The target was a bacterial four-helix bundle protein with this sequence: MEYQDIDERTFKFSVRVIKMVLCLPNNVASWKIGGQVISSSTSINSNIVHARAGISKKDFVNHMRIALKEGKETKRWLEMIVAANLMNFKRLELLIKESNEIICILVTIIKKSIKSKY

The starting binder was a nanobody (VHH) of 122 residues: QVQLQESGGGLVQAGGSLRLSCAASGTIYRIFMMGWYRQAPGKERELVAGIVLMDKTKYADSVKGRFTISRDNAKNTVYLQMNSLKPEDTAVYYCAVFVRESETSSTAEEYWGQGTQVTVSS

Predicted starting complex, target first:
């Protein structure tokens, strides 16, 4: 998987998270956690878009680090949904796996960018 | 800080209509979710309708087909059009929003309105 695909991949991931949240129970706890995970997942893609629009490597790395942080937060919220029995693991398994893959890709991109001096 | 201003509640006869509105103002970078909740005496607060990014919506089963949630992004305002009202719709209705106050904020902040009474007489 090349890092050039990460924009589209994170966009599609956030759409999947939004659709999942709409399937949660109609209780206040589900909507509180749902609001947080929508915020974090959509911010992954938003920060990648801002990183590519940046004028410097420093701006790029800073936005990618924020995207990574949001990816880790998204994974935690997805795991909390399972732990609180708001949706079973089998239904969220592929979303959680995708969040891990996105995190790994972002780590790789950041490492390459820091090592690049040109 | 975000402030919510609710309006549109009141007393109405069964079968009637009301339109609730809730305007969010203050330090707002992005609103991720807006919704209406209600609480009748002696009952738990429940979601009535929510609207999230890309104008995707969700409704409680008890209000589907009768209530419509919508938003005006330019005004940071959410509306709840309530038609064919029933006495069981009687409750205090609360607006709630999830917002980030800055681009660099790490979490969304949740704000609730003070509530507006809706009373449906038979």
């Amino acid at each position: 998987m090349e890092y050039q695909d990460i924009d589209e991949r994170t966009f599609k991931f956030s759409v999947r998270v939004i659709k999942m949240v709409l399937c949660l129970p109609n209780n206040v706890a589900s909507w509180k956690i749902g609001g947080q995970v929508i915020s974090s997942s959509t911010s992954i893609n938003s920060n990648i878009v801002h990183a590519r629009a940046g004028i410097s490597k420093k701006d790029f790395v800073n936005h990618m680090r924020i995207a990574l942080k949001e990816g880790k937060e998204t994974k935690r919220w997805l795991e909390m949904i399972v732990a609180a029995n708001l949706m079973n693991f089998k239904r969220l398994e592929l979303l959680i796996k995708e969040s891990n893959e996105i995190i790994c890709i972002l780590v790789t991109i950041i490492k390459k960018s820091i090592k690049s001096k040109y | 800080q975000v402030q919510l201003q609710e309006s549109g509640g009141g007393l109405v006869q069964a079968g009637g209509s009301l339109r609730l509105s809730c305007a969010a103002s203050g330090t707002i970078y992005r609103i991720f979710m807006m919704g209406w909740y209600r609480q009748a005496p002696g009952k738990e607060r429940e979601l009535v309708a929510g609207i999230v990014l890309m104008d995707k919506t969700k409704y409680a089963d008890s209000v589907k087909g009768r209530f419509t949630i919508s938003r005006d992004n330019a005004k940071n305002t959410v509306y709840l059009q309530m038609n064919s009202l029933k006495p069981e719709d009687t409750a205090v209705y609360y607006c709630a929003v999830f917002v980030r106050e800055s681009e660099t904020s790490s979490t969304a902040e949740e704000y609730w309105g003070q509530g507006t009474q809706v009373t449906v007489s038979s």

Residues are numbered sequentially along each chain, without an antibody numbering scheme. The site was mostly helical. On the target, nonpolar V15, I18, L22, W31 and I38 lay between a loop around N26 and a polar area containing S39, H50 and E70. The nanobody's CDR2 faced the nonpolar patch, CDR1 lay over G35 to S39, and CDR3 stretched from W31 to the polar area. All structures and binding effects described here are model predictions, and experiments might show something different.

The first candidate combined L53N and R100M. In CDR2, L53 had packed against target I18, I38 and T42, while R100 in CDR3 had hydrogen-bonded to target S39 and formed a salt bridge with E70. The pair was predicted to be severely damaging, and no reliable pose emerged. A polar amide facing isoleucines and a nonpolar methionine facing serine and glutamate were both plausible mismatches.

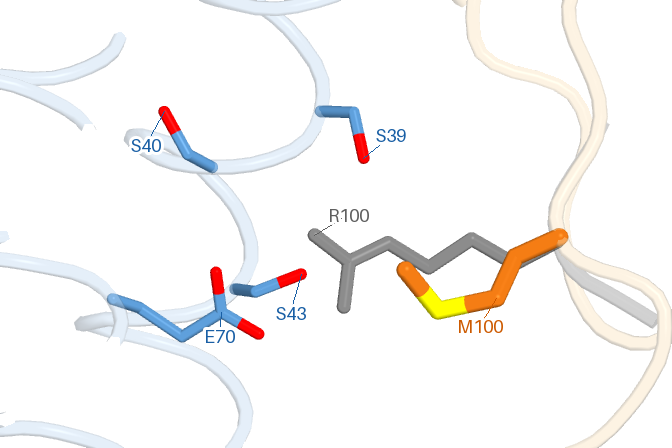
R100M overlaid on the earlier pose near target S39 and E70, with the old side chain gray, the new one orange and target residues blue. These views use one predicted model apiece and draw its polar contacts as dashes; a bond that most other predictions lack is treated as absent in the text.

K58H was then paired with R100Y. K58 in CDR2 had hydrogen-bonded to target N26 and the backbone of L22 and L24, and packed against L22 and W31. This candidate ranked far worse than the starting design and could not be placed with confidence. Rigid rings may have been poor substitutes for two flexible, positively charged hydrogen-bond donors.

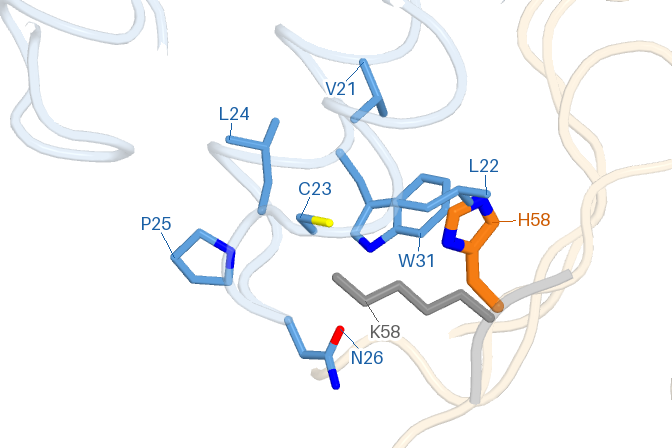
K58H superimposed on the earlier pose, beside target L22, L24, N26 and W31.

T107I and A108V altered neighbors in CDR3. T107 had only grazed target Q36, to which A108 made a backbone hydrogen bond. Predicted affinity was much lower. V108 kept that bond and packed on Q36, and I107 found no lasting partner. Binder S106 gained hydrogen bonds, but R100 lost its salt bridge and both F32 and L53 left target I38, suggesting that the added bulk shifted the binder.

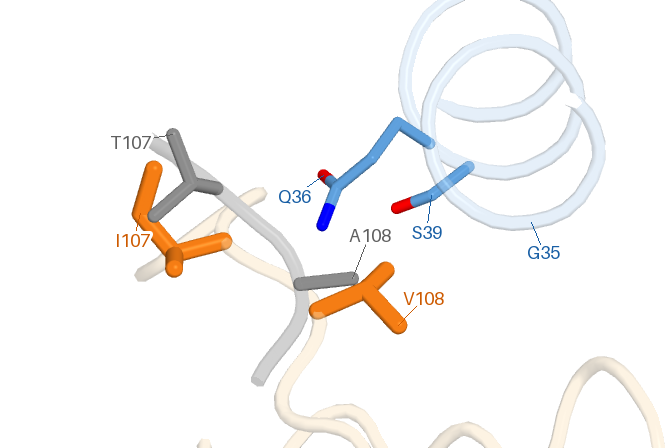
T107I and A108V with target G35, Q36 and S39.

Next came F32L in CDR1 and K56W in CDR2, replacing residues that had packed on target I38 and S39, and on L22, respectively. The combination was predicted to be tolerated, with little change in rank, and the starting design was retained. L32 kept only S39, whereas W56 covered target I18 as well as L22. That gain may have offset the losses, which included the contact of binder L53 with I38 and the bond from R100 to S39.

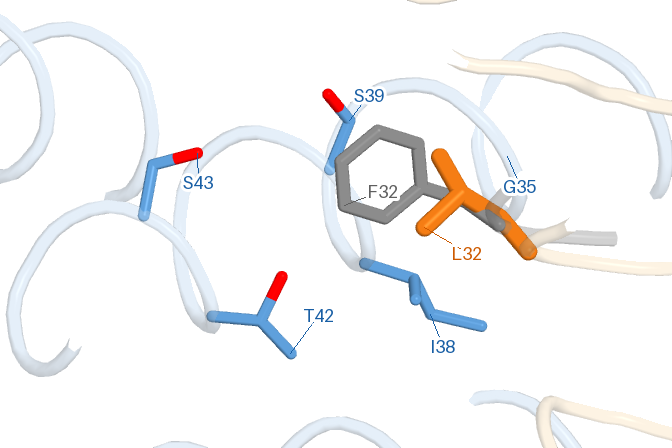
F32L near target I38, S39 and T42.

R30M and R100P changed a CDR1 arginine with no steady target contact and the CDR3 arginine that engaged target S39 and E70. The candidate ranked far worse, and its pose was uncertain. Proline offers no hydrogen-bond donor and constrains the backbone, making it the likelier cause, although it was not tested alone.

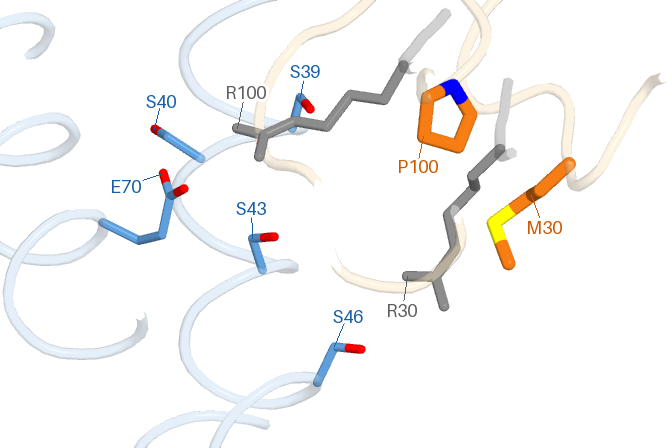
R30M and R100P with target S39, S43, S46 and E70.

G50D in CDR2 and S105H in CDR3 enlarged two residues that had merely brushed target W31 and E70, respectively. Predicted affinity was far lower, with no dependable binding mode. Such slight contacts did not explain the result, though there may have been no room for a charged side chain beside the tryptophan.

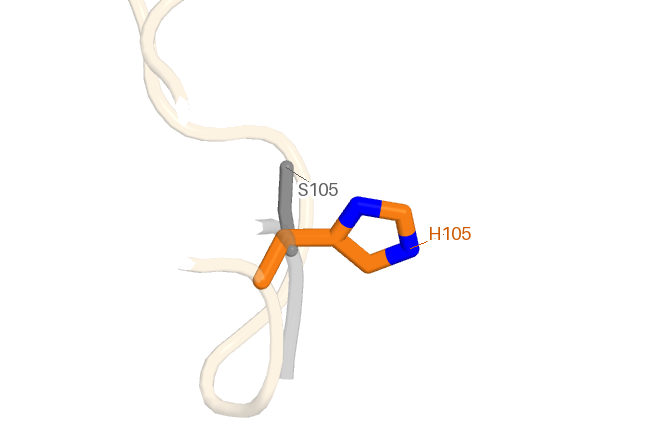
S105H overlaid on the earlier pose, with no target residue near enough to be drawn.

The following candidate carried M33Q and E103G. M33 in CDR1 had packed on target W31 and G35, and E103 in CDR3 had lain against and hydrogen-bonded to H50. It ranked worse. Q33 still touched W31 and bonded to the target backbone at W31 and G35, while G103 barely reached target N47. The new bonds, and a contact between binder S106 and target K69, apparently did not make up for reduced nonpolar packing, the loss of H50 or a looser loop.

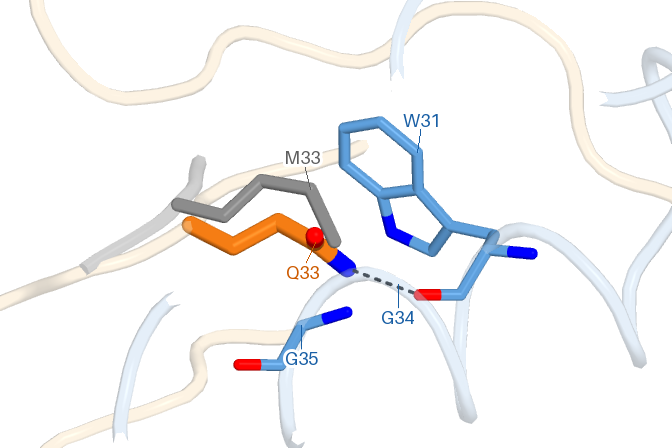
M33Q beside target W31, G34 and G35.

F98I and E110D shortened two CDR3 side chains. F98 had covered target W31, K32, G35 and Q36, and E110 had formed a salt bridge with K32. The pair was predicted to be advantageous, and this candidate became the working design. I98 retained W31 and G35, and D110 lay against K32 without the salt bridge. The shorter contact list did not account for the gain, though smaller side chains may have let the loop settle better.

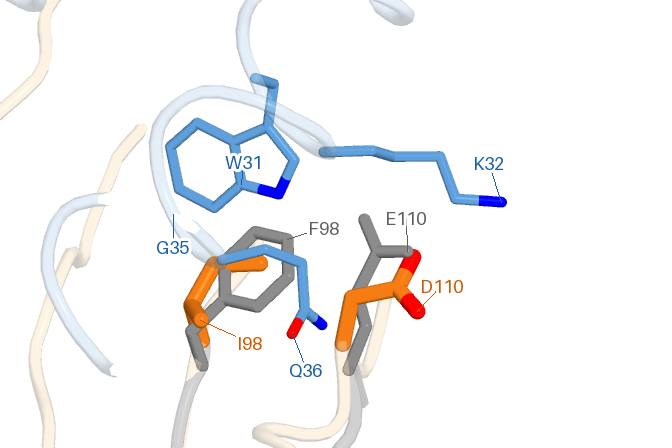
F98I and E110D with target W31, K32, G35 and Q36.

On this background, F32Y and I98P replaced the residues that packed on target I38 and S39, and on W31 and G35. Predicted affinity was much lower than for the working design. Y32 kept its packing and added a hydrogen bond to target S43, but P98 lost W31 and hardly met G35. Proline probably removed useful packing and may have distorted the base of CDR3.

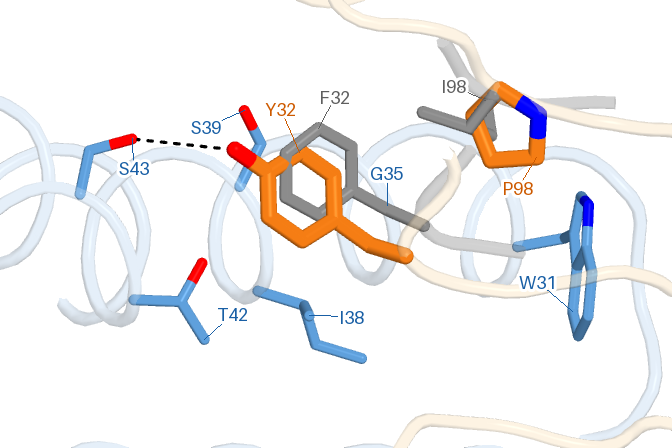
F32Y and I98P with target W31, G35, I38, S39 and S43.

M33N accompanied A108T. In the working design, M33 touched target W31, G35 and I38, and the backbone of A108 bonded to Q36. These mutations were predicted to be highly damaging and left the binder without a credible pose. Asparagine, shorter than glutamine and also polar, seemed ill suited to this nonpolar surface, while threonine repeated the branching of the earlier valine at 108.

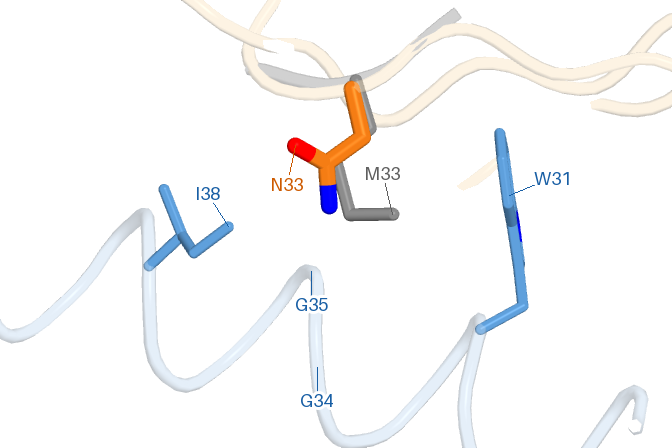
M33N laid over the earlier pose, near target W31, G35 and I38.

K58Y and A96Y introduced two tyrosines. K58 had bonded to target L22, L24 and N26, and A96 in CDR3 had rested against W31. The candidate ranked far worse, and no trustworthy complex was obtained. As with histidine, a ring at 58 probably could not reproduce the lysine's bonds, and a tyrosine at 96 may have crowded the tryptophan.

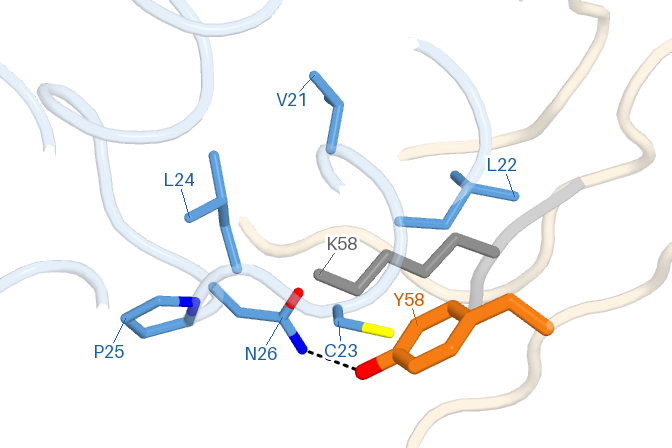
K58Y beside target L22, L24 and N26.

Two CDR1 mutations followed, M33I and G35Y. M33 had packed on target W31, G35 and I38, whereas the binder's own G35 had scarcely touched W31. Predicted affinity was lower. I33 lost I38, and Y35 packed on W31. Binder V52 and K58 gained contact with that tryptophan while Y37 and I98 lost it, so the added ring seemed to rearrange the existing packing more than extend it.

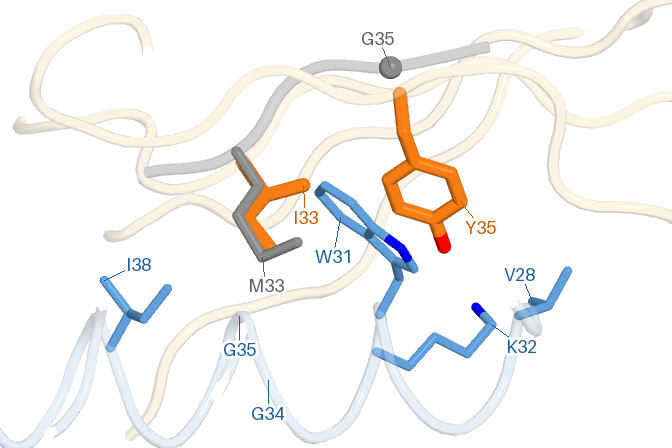
Binder mutations M33I and G35Y with target W31, G35 and I38.

In CDR2, M54E and K56F replaced residues that had packed on target V15 and L22, respectively. This candidate ranked better and was adopted as the working design. E54 made no steady contact, while F56 spanned target I18 and L22. Binder V52 moved from L22 to I18, L53 lost I38 and T42, and Y37 bonded to the backbone of target N27. An aromatic ring probably suited the nonpolar patch better than lysine, in keeping with the tolerated candidate containing W56, although E54 may also have contributed.

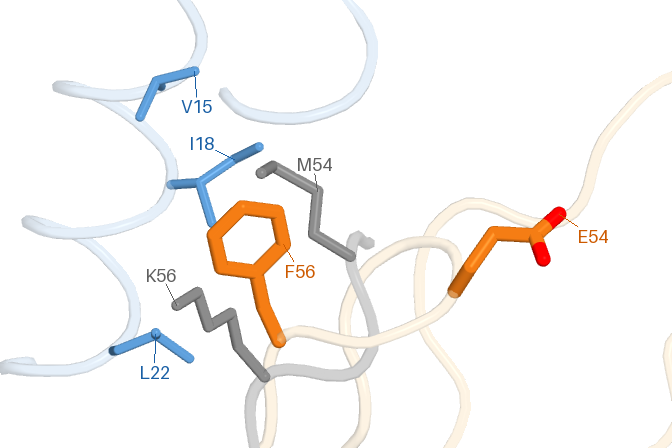
M54E and K56F with target V15, I18 and L22.

F32I was combined with R100N, altering the packing on target I38 and S39 and the polar links to S39 and E70. The changes were predicted to be tolerated, with no clear gain, and were not carried forward. I32 covered target G35, I38 and S39, and N100 kept the S39 hydrogen bond without the salt bridge. Considered alongside methionine, tyrosine and proline, this suggested that position 100 needed a suitably placed polar group more than a charge.

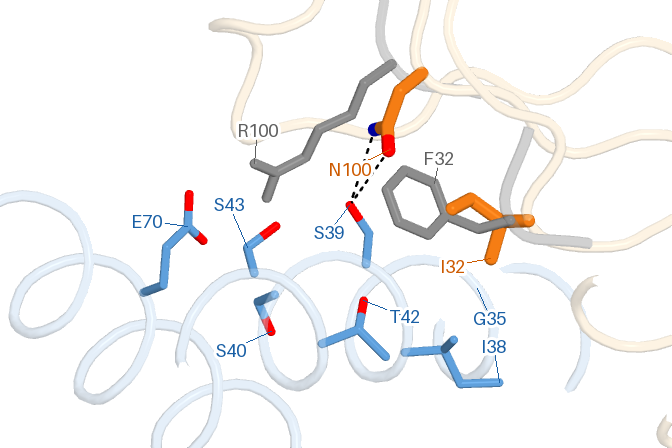
F32I and R100N with target G35, I38, S39 and E70.

R30S and I98F were tried together. R30 had made only marginal contact with target T42, and I98 had packed on W31 and G35. Predicted affinity was higher, and the candidate became the working design. S30 had no steady partner, while the restored F98 added target K32. Binder F32 gained target G35, F56 gained K19, and R100 exchanged S39 for T42. Since phenylalanine had also been removed in an improving step, its value may have depended on its neighbors, or the gain may have come from S30.

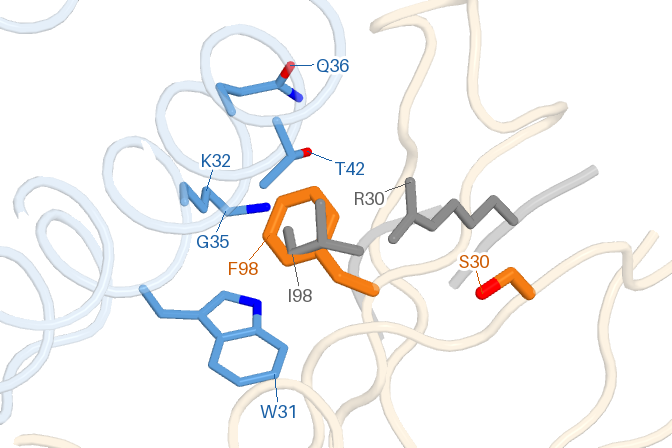
R30S and I98F with target W31, K32, G35 and T42.

F98V and S106R both fell in CDR3. F98 had packed on target W31, K32 and G35. S106 had packed on S39 and S40, hydrogen-bonding through its backbone to S39 and E70 and through its side chain to E70 and E73. The pair was predicted to be strongly damaging. V98 lost K32, and R106 gave up the entire network, barely reaching target K69. Although arginine complements glutamate in charge, it was probably too large for the serine's niche.

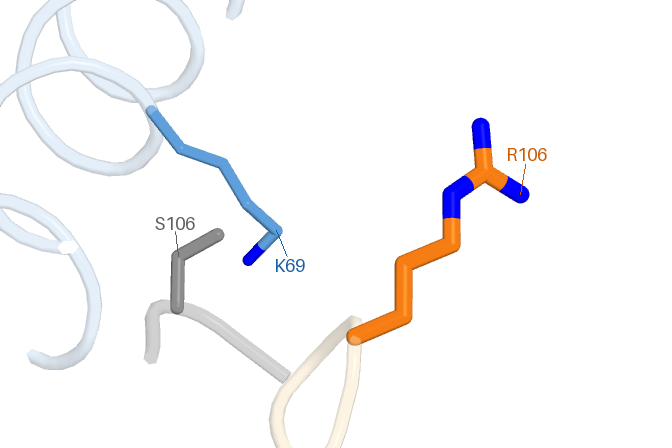
S106R near target K69, with the old binder superimposed on the new pose.

F32W and L53A enlarged one hydrophobic residue and trimmed another. F32 had covered target G35, I38 and S39, and L53 had touched I18. The candidate ranked far worse. W32 retained only S39, A53 had no stable contact, and binder E103 and T104 lost interactions with target S46 and N47. Tryptophan may have fitted poorly against the helix, while alanine was apparently too short to reach I18.

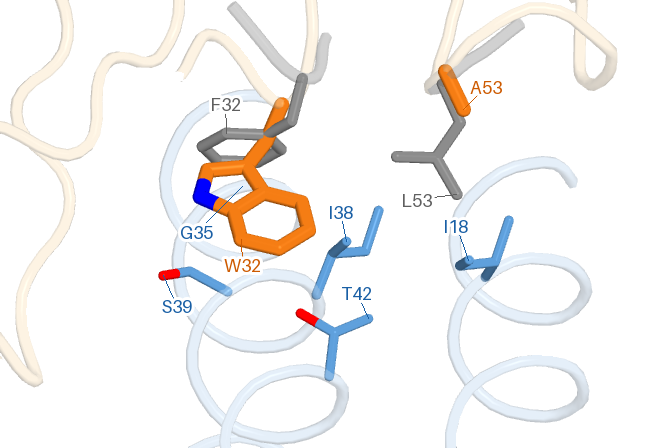
F32W and L53A with target I18, G35, I38 and S39.

F98V was also paired with D110R. F98 had lain on target W31, K32 and G35, while D110 had by now a hydrogen bond and packing with W31 and a salt bridge with K32. Predicted affinity was far lower. V98 lost steady contact with the target, and R110 bonded to the backbone of target V28 but placed its positive charge beside K32. Repulsion and reduced packing around W31, which binder W112 also left, were the likely causes.

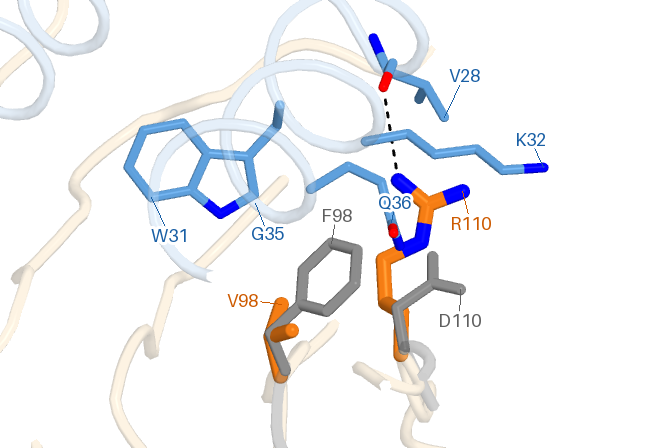
F98V and D110R with target V28, W31, K32 and G35.

The best design overall therefore came from the candidate that introduced R30S and restored F98. It differed from the start by R30S, M54E, K56F and E110D, ranked far better, and had a confidently predicted interface. Its sequence was: QVQLQESGGGLVQAGGSLRLSCAASGTIYSIFMMGWYRQAPGKERELVAGIVLEDFTKYADSVKGRFTISRDNAKNTVYLQMNSLKPEDTAVYYCAVFVRESETSSTAEDYWGQGTQVTVSS

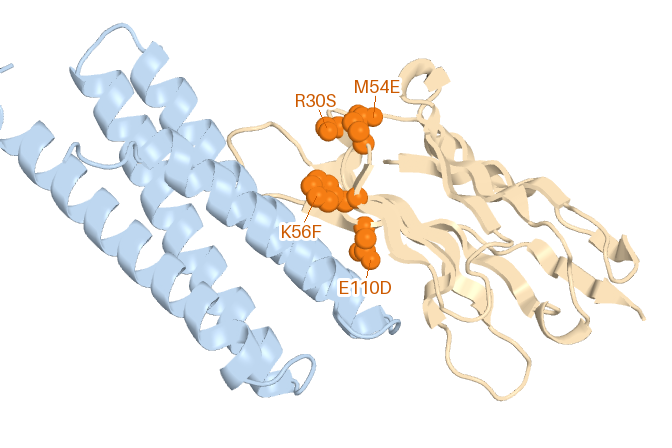
The final complex, with the target pale blue, the binder pale orange and side chains that differ from the start shown as orange spheres.

Taken together, the predictions favored nonpolar cover over the middle of the site and well-fitted polar groups at its edges, although paired mutations left individual contributions uncertain. Target W31 was central, surrounded by binder M33, Y37, A96, F98, D110 and W112. The preferred residues there were methionine at 33, phenylalanine or isoleucine at 98, and an acid at 110 facing target K32. The patch formed by target I18, L22 and I38 favored hydrophobic residues at binder positions 52 and 53 and phenylalanine at 56, while position 32 accepted phenylalanine, isoleucine or leucine. At the edges, the models favored lysine at 58 for the target loop around N26, arginine or asparagine at 100, and serine at 106 for target E70 and E73, with the CDR3 backbone bonding along the helix.

The predictions disfavored candidates with polar residues at binder positions 33 or 53, rings at 58, proline in CDR3, valine at 98 or a positive charge at 110. They also argued against enlarging the small binder residues G35, G50, A96, S105, S106 and A108, or placing tyrosine or tryptophan at 32.